Mutating a minibinder against a Neisseriaceae phage tail protein

Target, a phage tail protein from Neisseriaceae or possibly one domain of it: MSVKPLLLCLLLASPTAFAGNLSCHESPKSTGNPELDAIITRYECRYTGSLQQAYSAFMKQGYNGEAPYPKTVPSTLPRKNLTLNGKEKMDCGNTENAQPETFEWSFKLRRKNLNHINMEYQSLDCASGAHTNTEFNLNGKTVKIIHKVYSS

Starting binder, 93 residues: SEEELLRLARDDPDEFLEEMFRLLEDAKEELRREGKSGEKQRRISQFMLFLLKFYEDIKDNPDFDPDDPDDQRDLIRTIAQLVRDFLEELFED

Modelled complex:
């Protein structure tokens, strides 16, 4: 039998679904302290469409037009909870001493229910780190995404 | 010491957390200047991320009243203890 049913399924899941309205803005600061508000940032995104479409759009565009996670993190919403870790060699620009020359990261996705996904991501490099917590909530036809970034 | 840390900020948890971050950043810079292992620097960065997340979780807790001086003081004391315990473990000899 031909693969035409598969082509039809691919057309239905086409990139046009990713062209939905992913609109992001930085939320108001919670502390009022400029130094803390520079290292604790919160973004709110909205997407008209399904949870799957919103996930794929976010993994491609992020809150700022750049993919937010390493390429090995799936761009299609997994059916189950997922935990991934990575460790990559990196040049820290210092050759004087034995320093960690690694970029380490962890990614965890938890499907809390049919309409709610949580993602946790942490990265550590030579001198700094970042942690993000991302919540997706589908209500009606709109997915609200809250993306919190903690920087060190 | 914990008492020394507590004197860094009056009763403002935001200011106290900022001072703790300055202290932790200074510790990272000193380790870098001394040519010390990057592992301790990464542990400091990881602890700072933990503190930020902890601080936000407390501020979002409905039992925490940000205008209550007792709640503010309790938060400051907790952060100070966490920082003291971390620094003791990090520089344990």
């Amino acid at each position: 039998m031909s693969v035409k049913p598969l082509l039809l399924c691919l057309l239905l899941a086409s990139p046009t679904a990713f062209a939905g309205n992913l609109s992001c803005h930085e939320s108001p600061k919670s502390t009022g302290n400029p130094e803390l508000d520079a290292i604790i940032t919160r973004y709110e995104c909205r997407y008209t469409g399904s949870l799957q479409q919103a996930y794929s759009a976010f993994m491609k565009q992020g809150y700022n037009g750049e993919a937010p996670y390493p390429k090995t993190v799936p761009s299609t919403l997994p059916r189950k909870n997922l935990t991934l870790n990575g460790k990559e060699k990196m040049d820290c620009g210092n050759t004087e001493n034995a320093q960690p020359e690694t970029f380490e990261w962890s990614f965890k996705l938890r499907r809390k229910n049919l309409n709610h996904i949580n993602m946790e991501y942490q990265s550590l490099d030579c001198a700094s780190g970042a942690h993000t917590n991302t919540e997706f909530n589908l209500n009606g036809k709109t997915v609200k995404i809250i993306h919190k970034v903690y920087s060190s | 010491s914990e008492e020394e840390l507590l004197r860094l900020a009056r009763d403002d948890p935001d200011e106290f957390l900022e001072e703790m971050f300055r202290l932790l950043e200074d510790a990272k810079e000193e380790l870098r200047r001394e040519g010390k292992s990057g592992e301790k620097q990464r542990r400091i960065s990881q602890f700072m991320l933990f503190l930020l997340k902890f601080y936000e979780d407390i501020k979002d807790n409905p039992d925490f009243d940000p205008d209550d001086p007792d709640d503010q003081r309790d938060l400051i004391r907790t952060i100070a203890q966490l920082v003291r315990d971390f620094l003791e473990e990090l520089f344990e000899d």

The site spanned a target helix carrying Glu35, Leu36 and Ile39, strands carrying Glu104, Leu124, Lys148 and Tyr150, and nearby loops. The binder met it with its second and third helices. All structures and outcomes here were model predictions, and experiments might show otherwise. Each mutant was built on the running best and compared with it, and every mutation names a binder residue.

Mutant 1. With p.Glu56Asp, the binder was predicted to bind much more readily. In helix 3, Glu56 had rested against target Ile40 and Tyr150. The shorter aspartate hydrogen-bonded to that tyrosine and formed a salt bridge with target Arg42, as did binder Asp60. Better placement of the same charge probably outweighed small losses elsewhere. This became the running best.

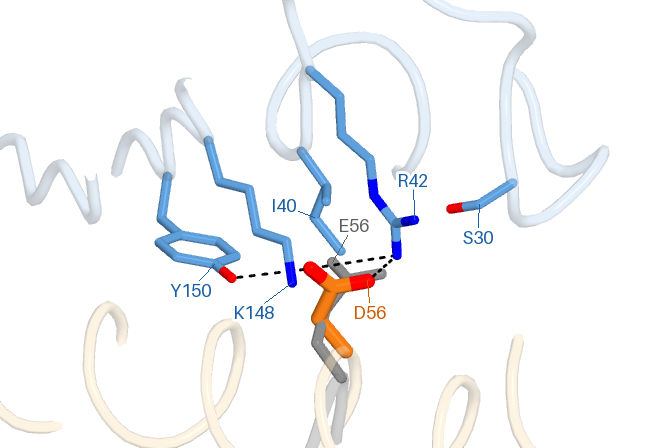
Position 56 in p.Glu56Asp, with the old side chain gray, the new one orange, and target residues including Arg42 and Tyr150 blue. In every panel, a dashed line is a polar contact in that particular model; some don't hold up in repeat predictions, and the text doesn't count them.

Mutant 2. p.Glu18Ala appeared to improve predicted binding. In helix 2, Glu18 had hydrogen-bonded to target Asn33 but lay close to the like charge of target Glu35. Alanine kept the contact with Glu35, presumably without the repulsion, while binder Glu15 took over the bond to Asn33. The mutation was kept.

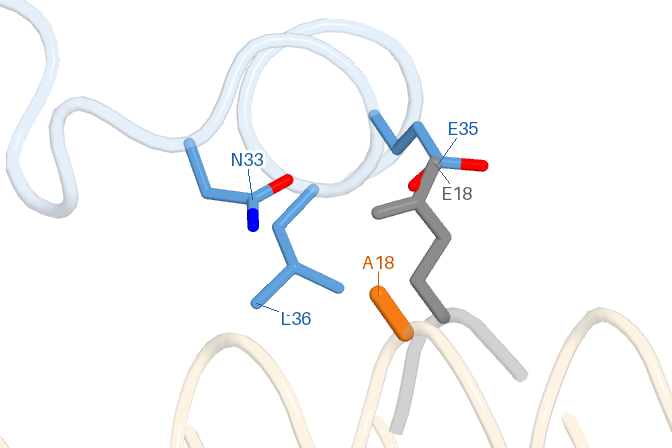
p.Glu18Ala beside target Asn33, Glu35 and Leu36.

Mutant 3. Modelling p.Lys28Leu suggested far poorer binding. Lys28, in helix 2, had hydrogen-bonded to the backbone of target Ala127, which a leucine side chain cannot do. The mutant could not be placed reliably on the target, hinting that this bond anchored the binder. Lysine stayed.

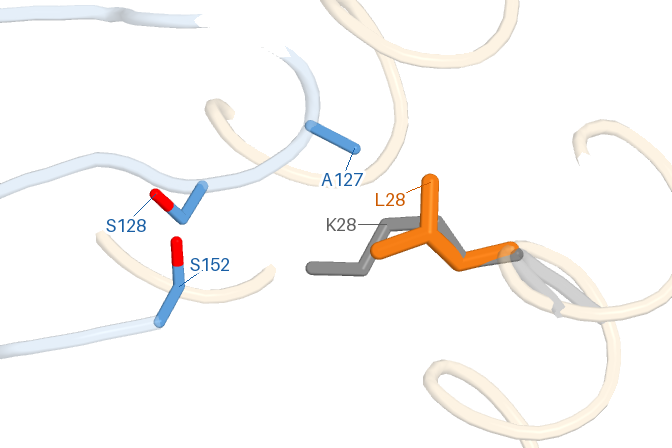
p.Lys28Leu laid onto the earlier pose, near target Ala127, Ser128 and Ser152.

Mutant 4. Once p.Gly38Gln was introduced, the predicted interaction remained about the same. Gly38, in helix 3, had made no lasting contact, and glutamine only grazed target Asn97, Gln99 and Glu101. Binder Arg42 lost its salt bridge to Glu101 but settled against target Glu104. The running best was unchanged.

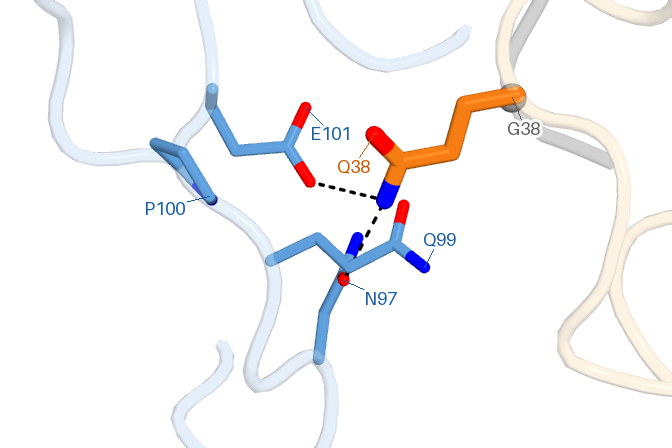
p.Gly38Gln with target Asn97, Gln99, Pro100 and Glu101.

Mutant 5. p.Asp60Ser disfavored binding in the model. Asp60, in helix 3, had paired with target Arg42 and Lys148, whereas the neutral serine held on to nothing. Binder Asp56 picked up Lys148, apparently without making up the loss. Aspartate was retained.

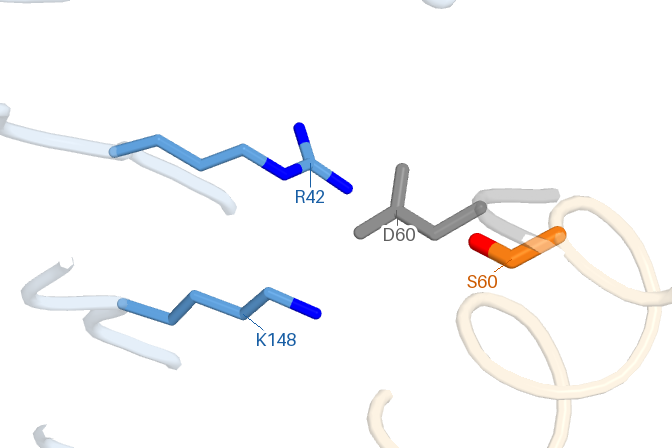
p.Asp60Ser near target Arg42 and Lys148.

Mutant 6. The p.Lys53Met mutant was classed as neutral for predicted affinity. Lysine and methionine both lay against target His131 and Tyr150, suggesting that the long chain mattered more than the charge at this helix 3 position. The mutation was not adopted.

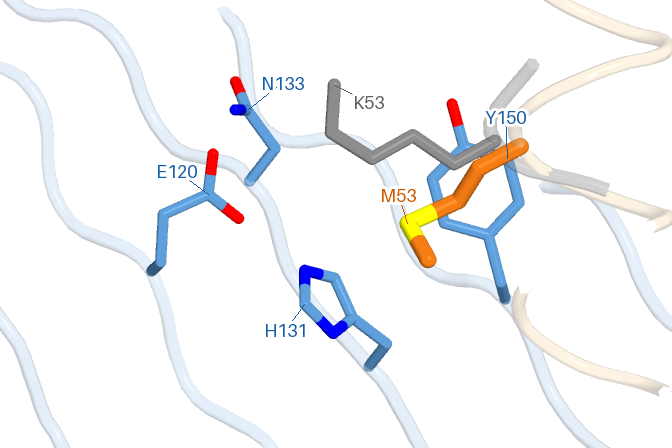
p.Lys53Met among target Glu120, His131, Asn133 and Tyr150.

Mutant 7. Carrying p.Leu17Phe, p.Gly38Gln, p.Arg42Lys and p.Ser45Ile, the binder was predicted to bind more readily. Phe17 covered target Leu36 as leucine had, and Gln38 again only brushed the surface. Lys42 paired with target Glu104, where arginine had used Glu101. Ser45 had touched target Ser128 and bonded through its backbone to Ser152; isoleucine instead nestled against Leu124, Ala127 and Ser128. Binder Asp56 switched from target Arg42 to Lys148, and binder Asp60 gained target Lys29. Added nonpolar contact and rearranged charge pairs may both have helped, but no single mutation could be credited. All four were carried forward.

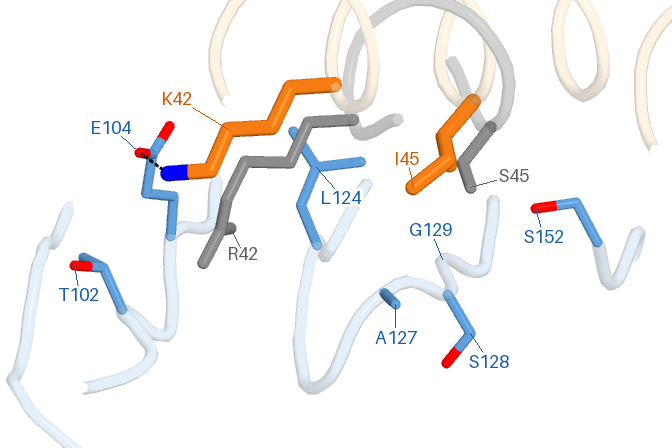
p.Ser45Ile and p.Arg42Lys with target residues including Glu104, Leu124, Ala127 and Ser128.

Mutant 8. Together, p.Arg32Met and p.Leu52Asn appeared to impair predicted binding severely. Leu52, in helix 3, had sat against target Ile39, Ile40 and Tyr150, a hydrophobic patch ill suited to asparagine. The binder shifted, bringing Asn52 to target Thr83 and Ser106. Met32 met target Ile39, whereas arginine had only skimmed Ala127. Loss of the leucine was a plausible but unisolated cause, and both mutations were dropped.

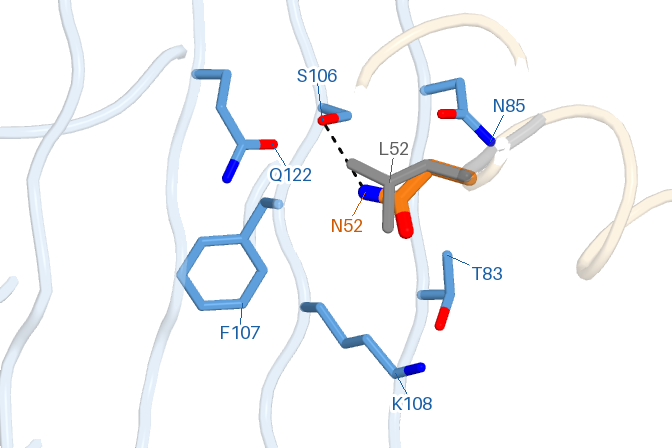
p.Leu52Asn near target Thr83 and Ser106, with the old binder laid onto the new pose.

Mutant 9. Modelling p.Gln46Thr suggested essentially unchanged binding. Gln46, in helix 3, had leaned on target Leu124, and the shorter threonine scarcely reached it or target Gln122. Binder Tyr55 gained contact with target Ile40. Position 46 seemed to contribute little, and glutamine stayed.

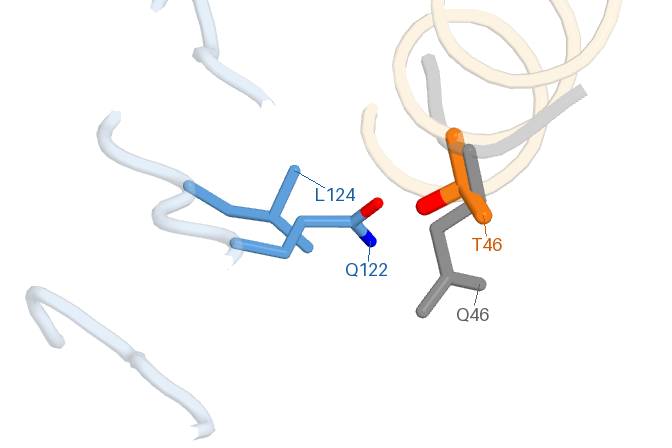
p.Gln46Thr beside target Gln122 and Leu124.

Mutant 10. Once p.Asp60Ser was introduced into this newer running best, the predicted interaction was about as strong as before. Salt bridges to target Lys29 and Lys148 disappeared, but this time serine hydrogen-bonded to target Arg42, and binder Asp56 moved from Lys148 to that arginine. This compensation may explain the contrast with mutant 5: a mutation's effect can depend on its background. Asp60 remained.

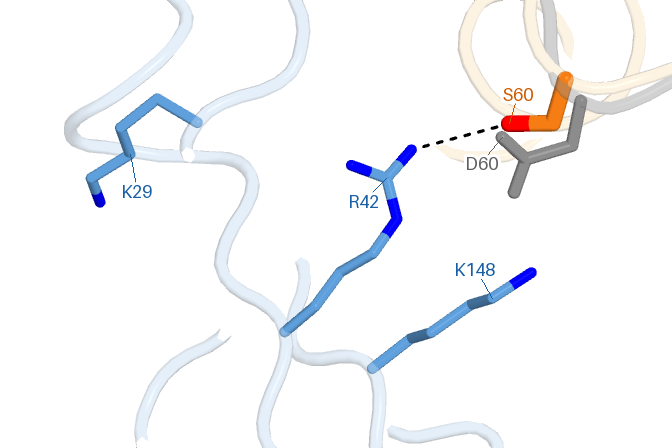
p.Asp60Ser with target Lys29, Arg42 and Lys148.

Mutant 11. The combination of p.Glu15His, p.Phe21Tyr, p.Lys28Tyr and p.Leu49Thr strongly disfavored modelled binding, leaving no trustworthy pose. Glu15 had bonded to target Asn33, Phe21 had touched target Ile39 and Ser152, and Lys28 had held the target's Ala127 backbone. Leu49 had lain among target Gln122, Gly129 to His131 and Tyr150 to Ser152, a surface that the smaller, polar threonine would probably cover poorly. Losing Lys28 might alone have sufficed, so the others could not be judged. None was kept.

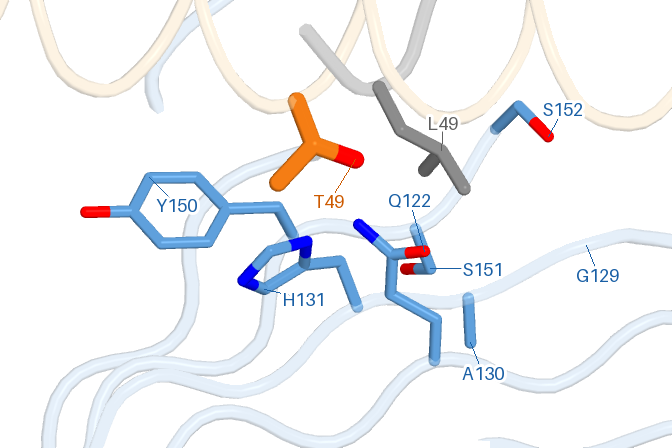
p.Leu49Thr among target residues including Gln122, His131 and Tyr150.

Mutant 12. The p.Lys28Trp mutant was classed as sharply reducing predicted affinity. The bond to target Ala127 was lost, and again no dependable pose emerged. Neither an aliphatic nor an aromatic replacement had served, suggesting a need for lysine's slender reach and terminal amine. Lysine stayed.

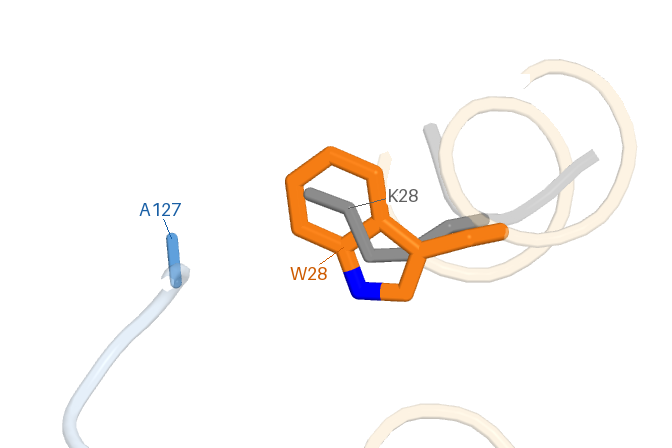
p.Lys28Trp with target Ala127.

Mutant 13. With p.Gln46Arg, the binder was predicted to bind much as before. Arginine preserved glutamine's contact with target Leu124 and added a salt bridge to target Glu104. That acid had already been paired with binder Lys42, so another partner perhaps offered little. The mutation was set aside.

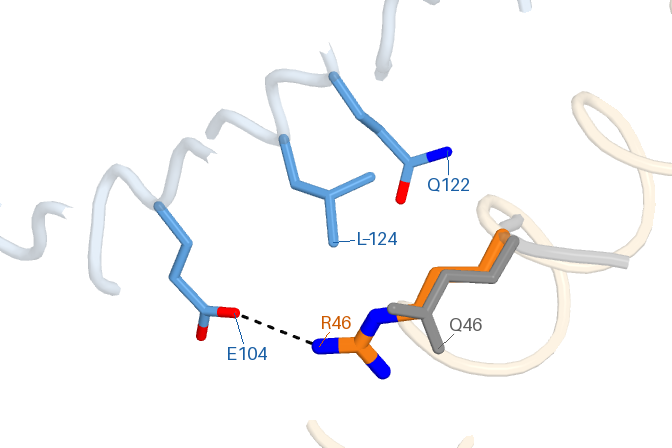
p.Gln46Arg near target Glu104, Gln122 and Leu124.

Mutant 14. Together, p.Asp14Pro and p.Phe21Gln, both in helix 2, appeared to improve predicted binding. Proline, like aspartate, only grazed target Thr31, Asn33 and Leu36. Gln21 gave up phenylalanine's contacts with target Ile39 and Ser152, while binder Gln46 gained a hydrogen bond to target Gln122. These contacts did not readily explain the improvement. The pair entered the running best.

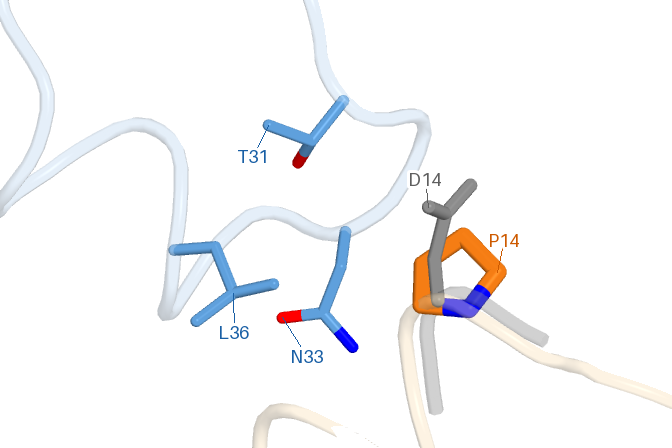
p.Asp14Pro beside target Thr31, Asn33 and Leu36.

Mutant 15. Modelling p.Glu15Ile with p.Leu52Val suggested much poorer binding. Isoleucine lost Glu15's hydrogen bond to target Asn33, and binder Arg22 parted from target Glu35. Valine still touched target Ile39, Ile40 and Tyr150, and added Leu36. The polar losses or a poorer fit of the shorter valine could have been responsible. Both mutations were discarded.

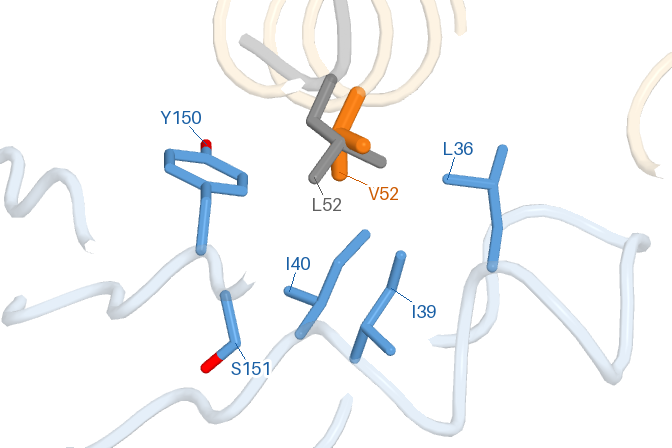
p.Leu52Val against target residues including Ile39, Ile40 and Tyr150.

Mutant 16. Once p.Arg22Asn, p.Gly35Leu, p.Ile45His and p.Lys53Phe were introduced, the predicted interaction weakened greatly, and the binder could not be positioned with confidence. Arg22 had paired with target Glu35, and Gly35, in a binder loop, had skimmed target Asn97. Ile45 had lain on target Leu124 and Ser128, and Lys53 on target Asn133 and Tyr150. Lost charge pairing or crowding by bulkier side chains might have contributed, but the causes could not be separated. None was retained.

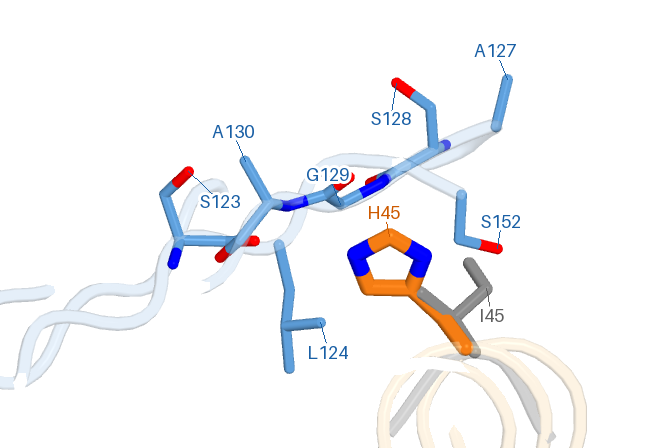
p.Ile45His laid onto the earlier pose, near target residues including Leu124 and Ser128.

The overall best was mutant 14, which had a confidently modelled interface and was predicted to bind far better than the start. It carried p.Asp14Pro, p.Leu17Phe, p.Glu18Ala, p.Phe21Gln, p.Gly38Gln, p.Arg42Lys, p.Ser45Ile and p.Glu56Asp.

Final binder: SEEELLRLARDDPPEFFAEMQRLLEDAKEELRREGKSQEKQKRIIQFMLFLLKFYDDIKDNPDFDPDDPDDQRDLIRTIAQLVRDFLEELFED

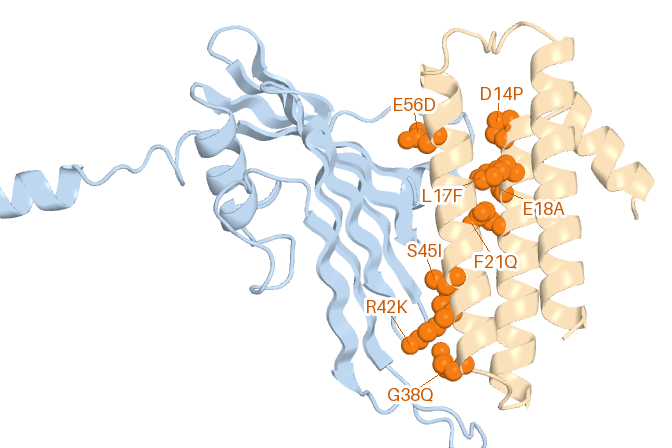
The whole final complex, with the target pale blue, the binder pale orange, and side chains that differ from the start as orange spheres.

For this target, the predictions most clearly favored binder Lys28 at the target's Ala127 backbone, a short acid at binder position 56 beside target Tyr150 and Lys148, and a small neutral residue at binder position 18 near target Glu35. An acid at binder position 60 suited the target's basic patch, though its value depended on the background. Binder positions 46 and 53 tolerated the single changes tried.

Less certainly, since these positions changed only in combination, the predictions favored a hydrophobic center: binder Leu49 and Leu52 around target Tyr150, Ile45 on target Leu124, and Phe17 on target Leu36. Around it, binder Glu15, Arg22 and Lys42 complemented target Asn33, Glu35 and Glu104, respectively. The changes to avoid were hydrophobic replacements for Lys28, an acid crowding the target's Glu35 and, tentatively, smaller or polar substitutes for the central leucines.